# Editing a minibinder against glutamine amidotransferase-like protein 3A

This site asks a binder to cover nonpolar side chains without stranding the charged and polar groups among them, on a surface made mostly of loops. The target is mitochondrial glutamine amidotransferase-like class 1 domain-containing protein 3A, from jawed vertebrates, and the design is a 73-residue minibinder. Every structure here, like every gain, loss or tie, is a computational estimate rather than a measurement.

Target sequence: RRARGEGDCAQARPRPPRPRDPAVPAQHGGLQSSGGVQAGSDPRVRAAPRPAAAALGRVGALPARRPPRLRAAPGGQGRAGERTGAGRRRGRPPSPPPARGGPSPRRPLGPQTPSRRGPPASIPHHRGRWSARAGGPRDPATSPPSPPQVLSGCGVYDGTELHEASAILVHLSRGGAKVQIFAPDVPQMHVVDHAKGQPSEGETRNVLAESARIARGKIADLARLSAADHDAVIFPGGFGAAKNLSTFAVDGKDCKVDRDVERVLREFHGAGKPIGLCCIAPVLAAKVLRGVEVTVGHEQEEGGKWPHAGTAEVIKALGAKHRVAEVTEAHVDRRNKVVTTPAFMCDTELHLVHDGLGAMVREVLELAGH

Starting binder: GLSPAERKILRKYEAWVAERGLDPLSYNSSMAFHLAQMNSDDDDEDEDDSPAGRRRKADALERAFLEYRRRNR

In silico complex, binder last:
Amino acid sequence: RRARGEGDCAQARPRPPRPRDPAVPAQHGGLQSSGGVQAGSDPRVRAAPRPAAAALGRVGALPARRPPRLRAAPGGQGRAGERTGAGRRRGRPPSPPPARGGPSPRRPLGPQTPSRRGPPASIPHHRGRWSARAGGPRDPATSPPSPPQVLSGCGVYDGTELHEASAILVHLSRGGAKVQIFAPDVPQMHVVDHAKGQPSEGETRNVLAESARIARGKIADLARLSAADHDAVIFPGGFGAAKNLSTFAVDGKDCKVDRDVERVLREFHGAGKPIGLCCIAPVLAAKVLRGVEVTVGHEQEEGGKWPHAGTAEVIKALGAKHRVAEVTEAHVDRRNKVVTTPAFMCDTELHLVHDGLGAMVREVLELAGH
Amino acid sequence: GLSPAERKILRKYEAWVAERGLDPLSYNSSMAFHLAQMNSDDDDEDEDDSPAGRRRKADALERAFLEYRRRNR
């Protein structure tokens, strides 16, 4: 069948010879990128290559466009704010608000006695027996993938990077995975007003409670996460990984990792189950799993794209190996089953970050046997 | 008002971002600087390297960047 190992992808269009030797750039057609127009790589490329920005030529000394000075003229709007508003008042038919129903329906509240005398521990004698629904239980080895995320709050500066966690959820959903989320039940190190970009001093928040905002309330304490119940685990980034899942934001390479985070990393690794991490979260694996290969992206700053390039040396100081990756790529440490991608360690467009997270999720699911 | 320590942090920050071609108003730049500072060798013998001192430095970094952004917005 087409599982013969050649050209492993997909079916079988019996073709084309592929380079055999990874060191050989035999797909020569690709290597003309030496100054060539990149216009051919994306089918949506526009017709003419645009002159490079260098066509503007001028550097530096452009006179700053002064924003127009705003004069504080207390305009004469003393009247009830009524404008001769041809446009604003357009005979306004008020859409009256829908007469909404009155109060919510009451529901009975009596104490329901949940006799949830927890069932005895899992009782595995029922395999294949009950199949009242599609999909039946005849198939436990092909259960939907179960790779929970471990969150660190809700917000890039004091918790989980929402865009990363959300993109991972999208890619997991496309892969047929159950949505499962855990976070530690601990205080946040900082509370940051993201709109003002400043500490919200005097305010306290809880990591689990804030992570529940991303999880839409379906979340559990990280202390309850067991590798035995899941196929893989994924750690999105956000400064909460450095502030709440570890002390990295304070102690740098001498940090300590949260007790349950460390346990989870060791349990999944020891069980041979894959671990995905992105953005700054790879420092967690670097600290706990000595010798692991991870990426946080490039190792040198390049035109403002890699502000965290210096973190690669910190990764090495933690006892790990760093590998370079582009933002749209994932690095796979196949021996340790650790998959990482730079995500917002790269200062770039959200959709490129989203693509790299997709690559990471696909590799994690593949390593988990899905 | 920034403290003298916070002004020193901002002078270092400005140099650090300029050397790397980074946007000084970007939060990503400030987070990267924060991590670099907490991992640098101590070349200031007056820094308190106790756990409480490191936490105060981390807090000062956060305050200094916010003030920088407010002033240069």

At the start, the binder's second helix forms the center of the interface. Its M31 and L35 share target F239, its A32 sits against target P307 and H308, and its N28, H34 and N39 hydrogen-bond to the target backbone. Helix 3 adds salt bridges from R54 to target D251 and from E62 to target K243. Each variant is made from, and compared with, the running best.

## L22Y and R63N

Together, L22Y and R63N leave predicted binding about the same. In the loop after helix 1, tyrosine keeps leucine's contacts with target G304 and P307 and adds a hydrogen bond to E301, but binder R20 loses its own contact with E301 as the pose shifts. On helix 3, position 63 goes from grazing target E201 to grazing target L31 and P199. The gains and losses may simply cancel, and the starting design remains the running best.

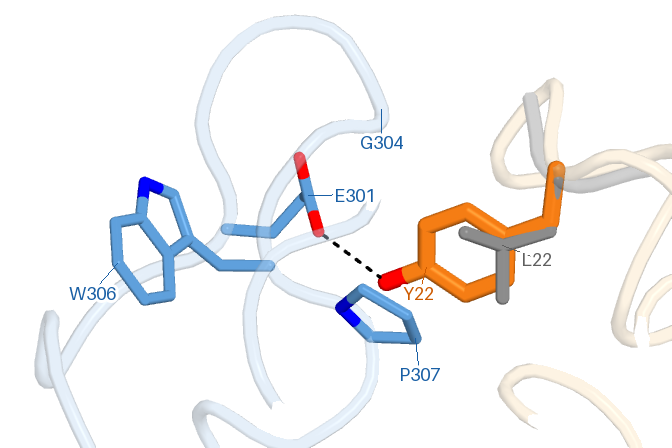
L22Y near target E301, G304, W306 and P307, with the old side chain gray, the new one orange and target residues blue. These views use one predicted model apiece and draw its polar contacts as dashes; the discussion ignores those that don't recur across predictions.

## D43L

D43L is predicted to boost binding and becomes the running best. The aspartate, in the acidic loop between helices 2 and 3, has no lasting target contact. Leucine lies against target R15 and P16, and its backbone hydrogen-bonds to that of target R13. With the pose shifted, binder S40 and D41 gain backbone hydrogen bonds to target R15, and D41 forms a salt bridge with target K253. A nonpolar side chain suits a proline ring and the aliphatic stem of an arginine, so it plausibly holds the loop where the backbones can pair.

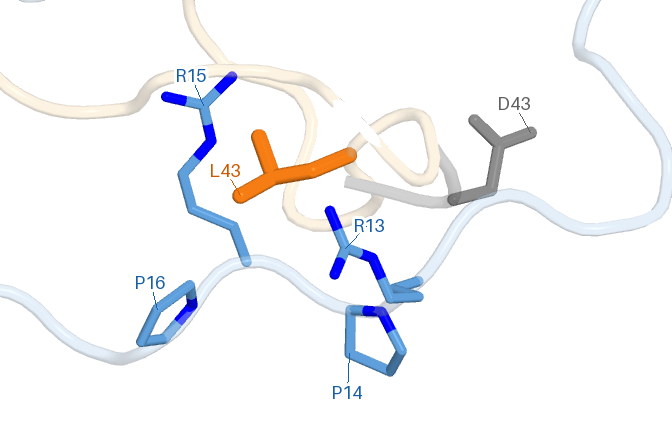
D43L beside target R13, P14, R15 and P16.

## N39L and D42Q

The variant carrying N39L and D42Q ranks far lower. At the end of helix 2, N39 fits against target G252 and V314 and hydrogen-bonds to the backbone of K253, while binder D42 touches target A12. The variant cannot be placed reliably, so its contacts are unknown. Leucine's side chain cannot supply that hydrogen bond, a likely cost, but the effects of the two edits cannot be separated.

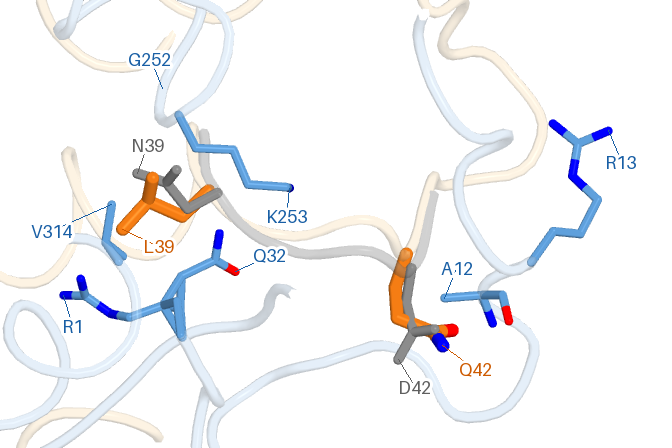
N39L and D42Q laid onto the earlier pose, near target A12, R13, G252, K253 and V314.

## A36L and R73N

Combining A36L with R73N is predicted to diminish binding sharply. The binder's terminal R73 hydrogen-bonds to the backbone of target A195, and the shorter asparagine finds no steady partner. Position 36, on helix 2, has no persistent contact as either alanine or leucine. The binder adopts a different pose, which could reflect the lost bond, the added bulk or both.

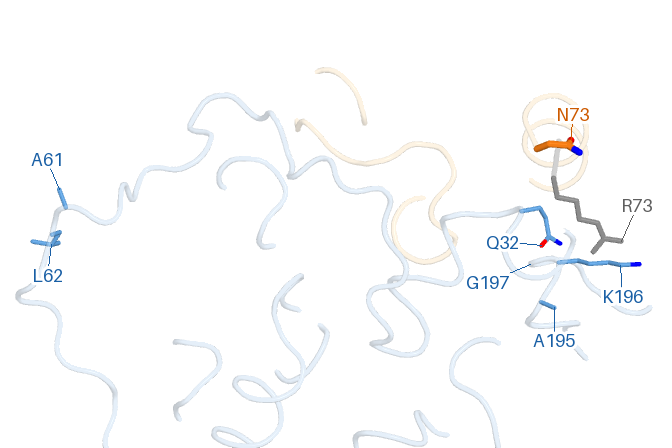
R73N with target residues including A195, K196 and G197.

## E19Q

E19Q makes no appreciable difference to the ranking and is not kept. Neither side chain engages the target from this position on helix 1, so the charge appears dispensable. A shift in pose takes binder R54 off target V250 without evident cost.

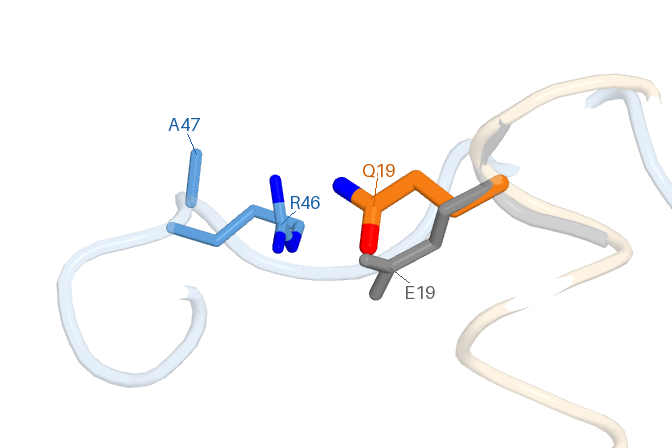
E19Q with target R46 and A47.

## A36R

With A36R, the design ranks lower. Where alanine has no regular partner, arginine forms a salt bridge with target E301, but in a different pose. An exposed ion pair may be too little to compensate for that rearrangement. Both variants that enlarge position 36 fall behind, suggesting a preference for a small residue, although only this one tests the position alone.

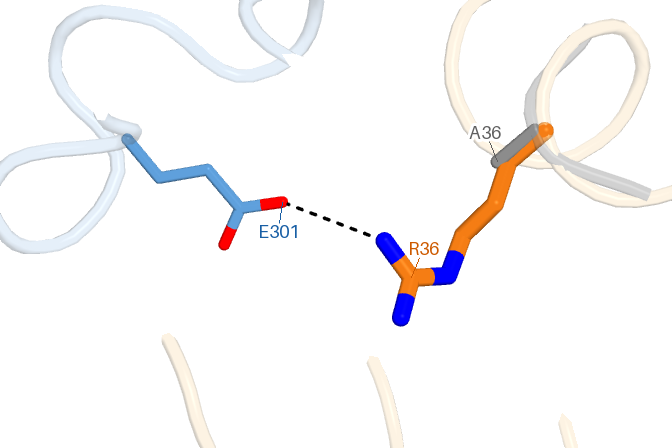
A36R with target E301.

## G21N and A32D

Predicted binding diminishes greatly with G21N and A32D. Binder loop position 21 has no settled contact before or after. At position 32, aspartate stays against target P307 and H308 and even hydrogen-bonds to the histidine, but it brings a negative charge close to target E301, and the pose changes. Repulsion and partial burial of a carboxylate are plausible penalties, though losing a flexible glycine may also matter.

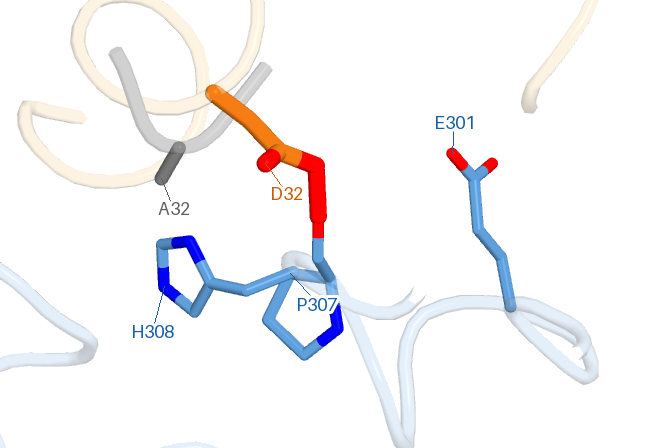
A32D among target E301, P307 and H308.

## E45W

E45W is predicted to diminish binding. In the binder's acidic loop, E45 makes a backbone hydrogen bond to target R13, whereas tryptophan holds no stable contact and the binder sits differently. Although the lost bond involves the backbone, a bulky, uncharged side chain could disturb it by changing how the loop lies.

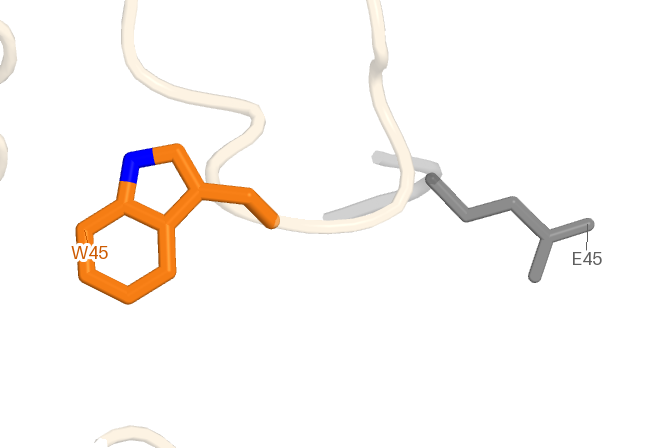
E45W, with no target residue close enough to be drawn.

## P24W

P24W ranks far below the running best. Neither residue has a sustained target contact in the loop leading into helix 2, so direct contacts do not explain the drop or the altered pose. Proline may help set the backbone geometry that positions the helix.

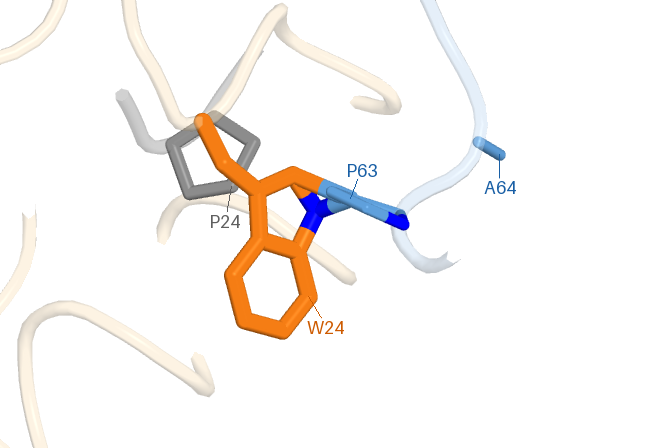
P24W with target P63 and A64.

## A32Y

On its own, A32Y is predicted to diminish binding severely. Tyrosine still meets target P307 and H308, as alanine does, but the binder takes another pose. The likely problem is size: a methyl group lets helix 2 approach closely, and an aromatic ring needs much more room. A tight fit is also consistent with the variant containing A32D.

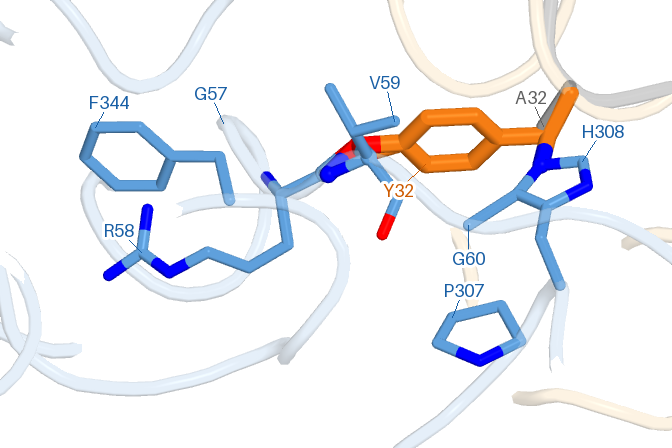
A32Y with target residues including P307, H308 and F344.

## W16R

The W16R variant ranks much lower. The tryptophan on helix 1 only brushes target P307, yet with arginine there is no dependable model of the complex. So slight a contact hardly accounts for the result. Tryptophan may instead support the binder's own fold in a way that a charged residue cannot.

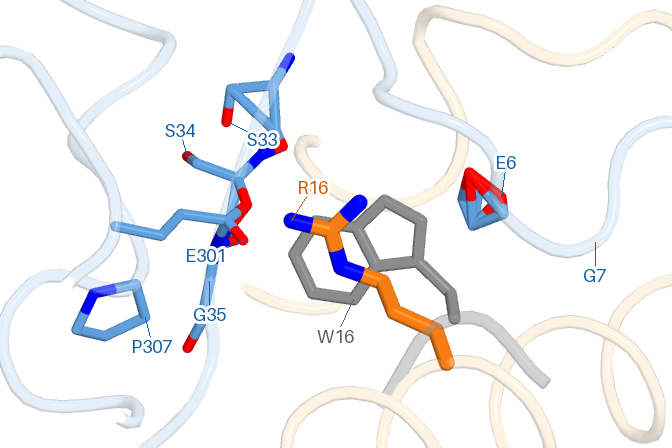
W16R laid onto the earlier pose, with target residues including E301 and P307.

## Y27E and L43P

Making Y27E and L43P together lowers the ranking. On helix 2, Y27 spreads across target V156, Y157 and H194, while glutamate retains only Y157 in a different pose. Proline at 43 loses leucine's contacts with target R15 and P16 and the backbone bond to R13. It has no amide hydrogen and restricts the chain, which could hinder backbone pairing. Either edit might explain the decline.

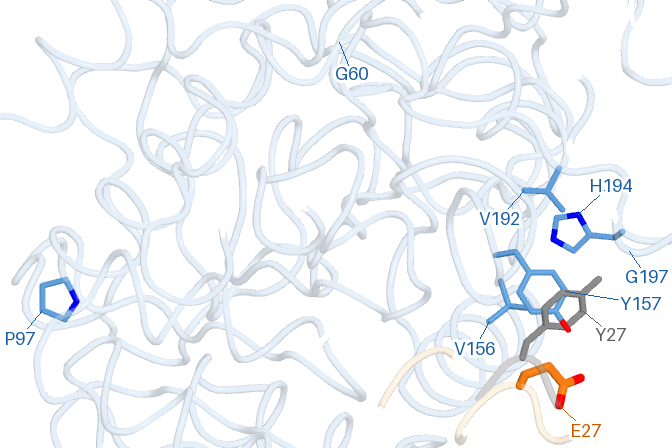
Y27E with target residues including V156, Y157 and H194.

## E45D

E45D is roughly neutral for predicted binding and is not carried forward. The backbone hydrogen bond to target R13 disappears and the pose changes, just as with E45W. Losing that bond is therefore unlikely to be the whole reason tryptophan ranks lower. Keeping an acidic, water-compatible residue in this binder loop may matter more.

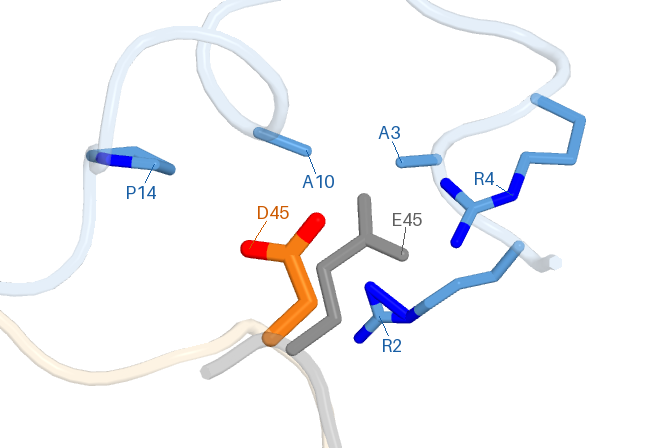
E45D with target R2, A3, R4, A10 and P14.

## D42E and E62L

The pair D42E and E62L ranks higher, and both edits join D43L in the running best. Binder position 42 touches target A12 with either side chain. On helix 3, E62 rests against target Y157 and H190, hydrogen-bonds to H190 and forms a salt bridge with K243. Leucine gives up those polar bonds, stays against both rings and also reaches target P199.

A hydrocarbon side chain may suit this ring-lined patch better than a carboxylate that must shed water. The pose also shifts: binder R63 gains a salt bridge to target E201, binder E47 loses one to target R15, and binder R55 leaves target V250. Neither edit is tested alone, so the gain belongs to the pair.

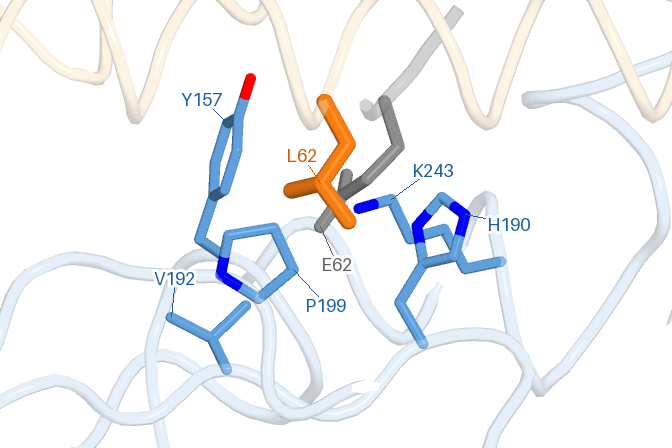
E62L among target Y157, H190, V192, P199 and K243.

## G1I

G1I ranks about level with the running best, which stays as it is. The pose shifts, but the binder's first residue makes no consistent target contact in either form, so the added nonpolar surface seems to have nothing to cover.

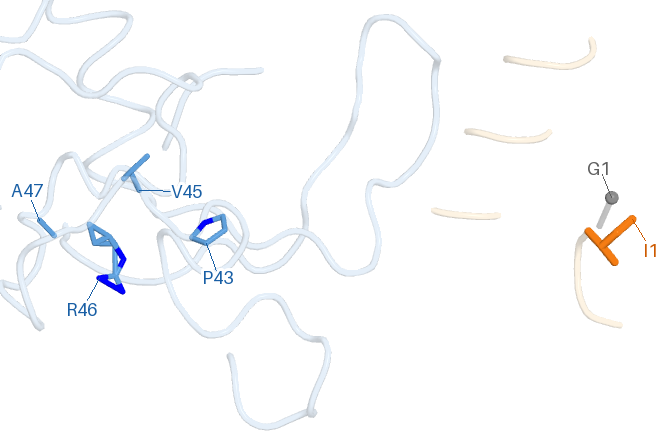
G1I with target P43, V45, R46 and A47.

## D41Q and E45F

D41Q with E45F is predicted to diminish binding. In the running best, binder D41 pairs its backbone with that of target R15, while binder E45 touches target A10 and makes backbone hydrogen bonds to Q11 and R13. Both positions disengage in the variant's different pose. Removing two acids may weaken the loop's attraction to this arginine-rich segment. The aromatic residue at 45 also echoes E45W, though its share cannot be isolated here.

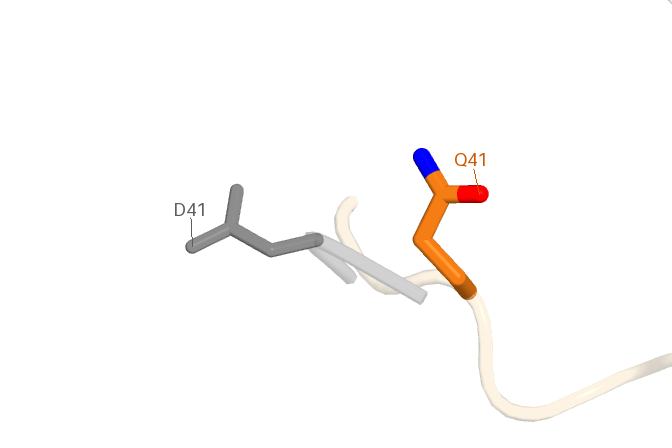
D41Q, with no target residue near enough to be shown.

## The design with D42E, D43L and E62L

The overall best carries D42E, D43L and E62L, and it ranks far higher than the start.

Final binder: GLSPAERKILRKYEAWVAERGLDPLSYNSSMAFHLAQMNSDELDEDEDDSPAGRRRKADALLRAFLEYRRRNR

Its interface is confidently predicted. Helix 2 remains central, helix 3 follows the target loop from M189 to E201, and the binder's acidic loop runs along target A10 to R18, where binder D49 forms salt bridges with R15 and R18.

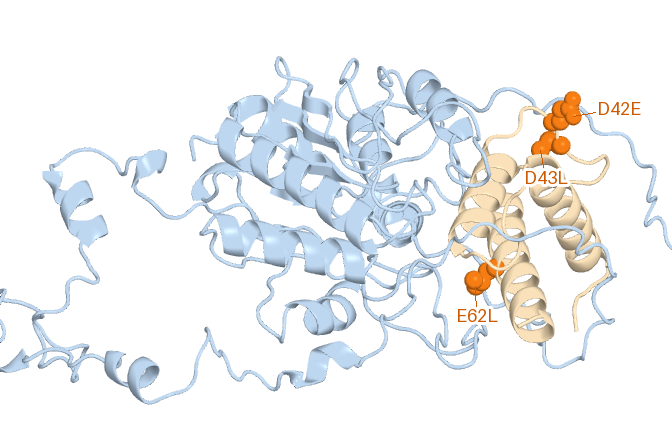
The final complex, with the target pale blue, the binder pale orange and the side chains changed by D42E, D43L and E62L as orange spheres.

The predictions favor a central helix that presents aromatic or nonpolar side chains at 27, 31, 35 and 38 to target Y157, F239, F248, V250 and I280, while binder N28, H34 and N39 hydrogen-bond to the target backbone. That picture rests mainly on modelled contacts, since none of these positions is edited alone. Single edits give firmer support for keeping alanine at binder positions 32 and 36, and for retaining W16 and P24 despite their scant contact with the target.

Beyond that helix, the predictions favor leucine at binder position 43 within an otherwise acidic loop that pairs with the backbone of target Q11 to R15. Leucine at 62, against target Y157, H190 and P199, is favored in combination with D42E. They argue against bulk at binder positions 32 and 36 and an aromatic residue at 45, and, less certainly because those edits come in pairs, against an acid at 27 or 32, leucine at 39 and proline at 43.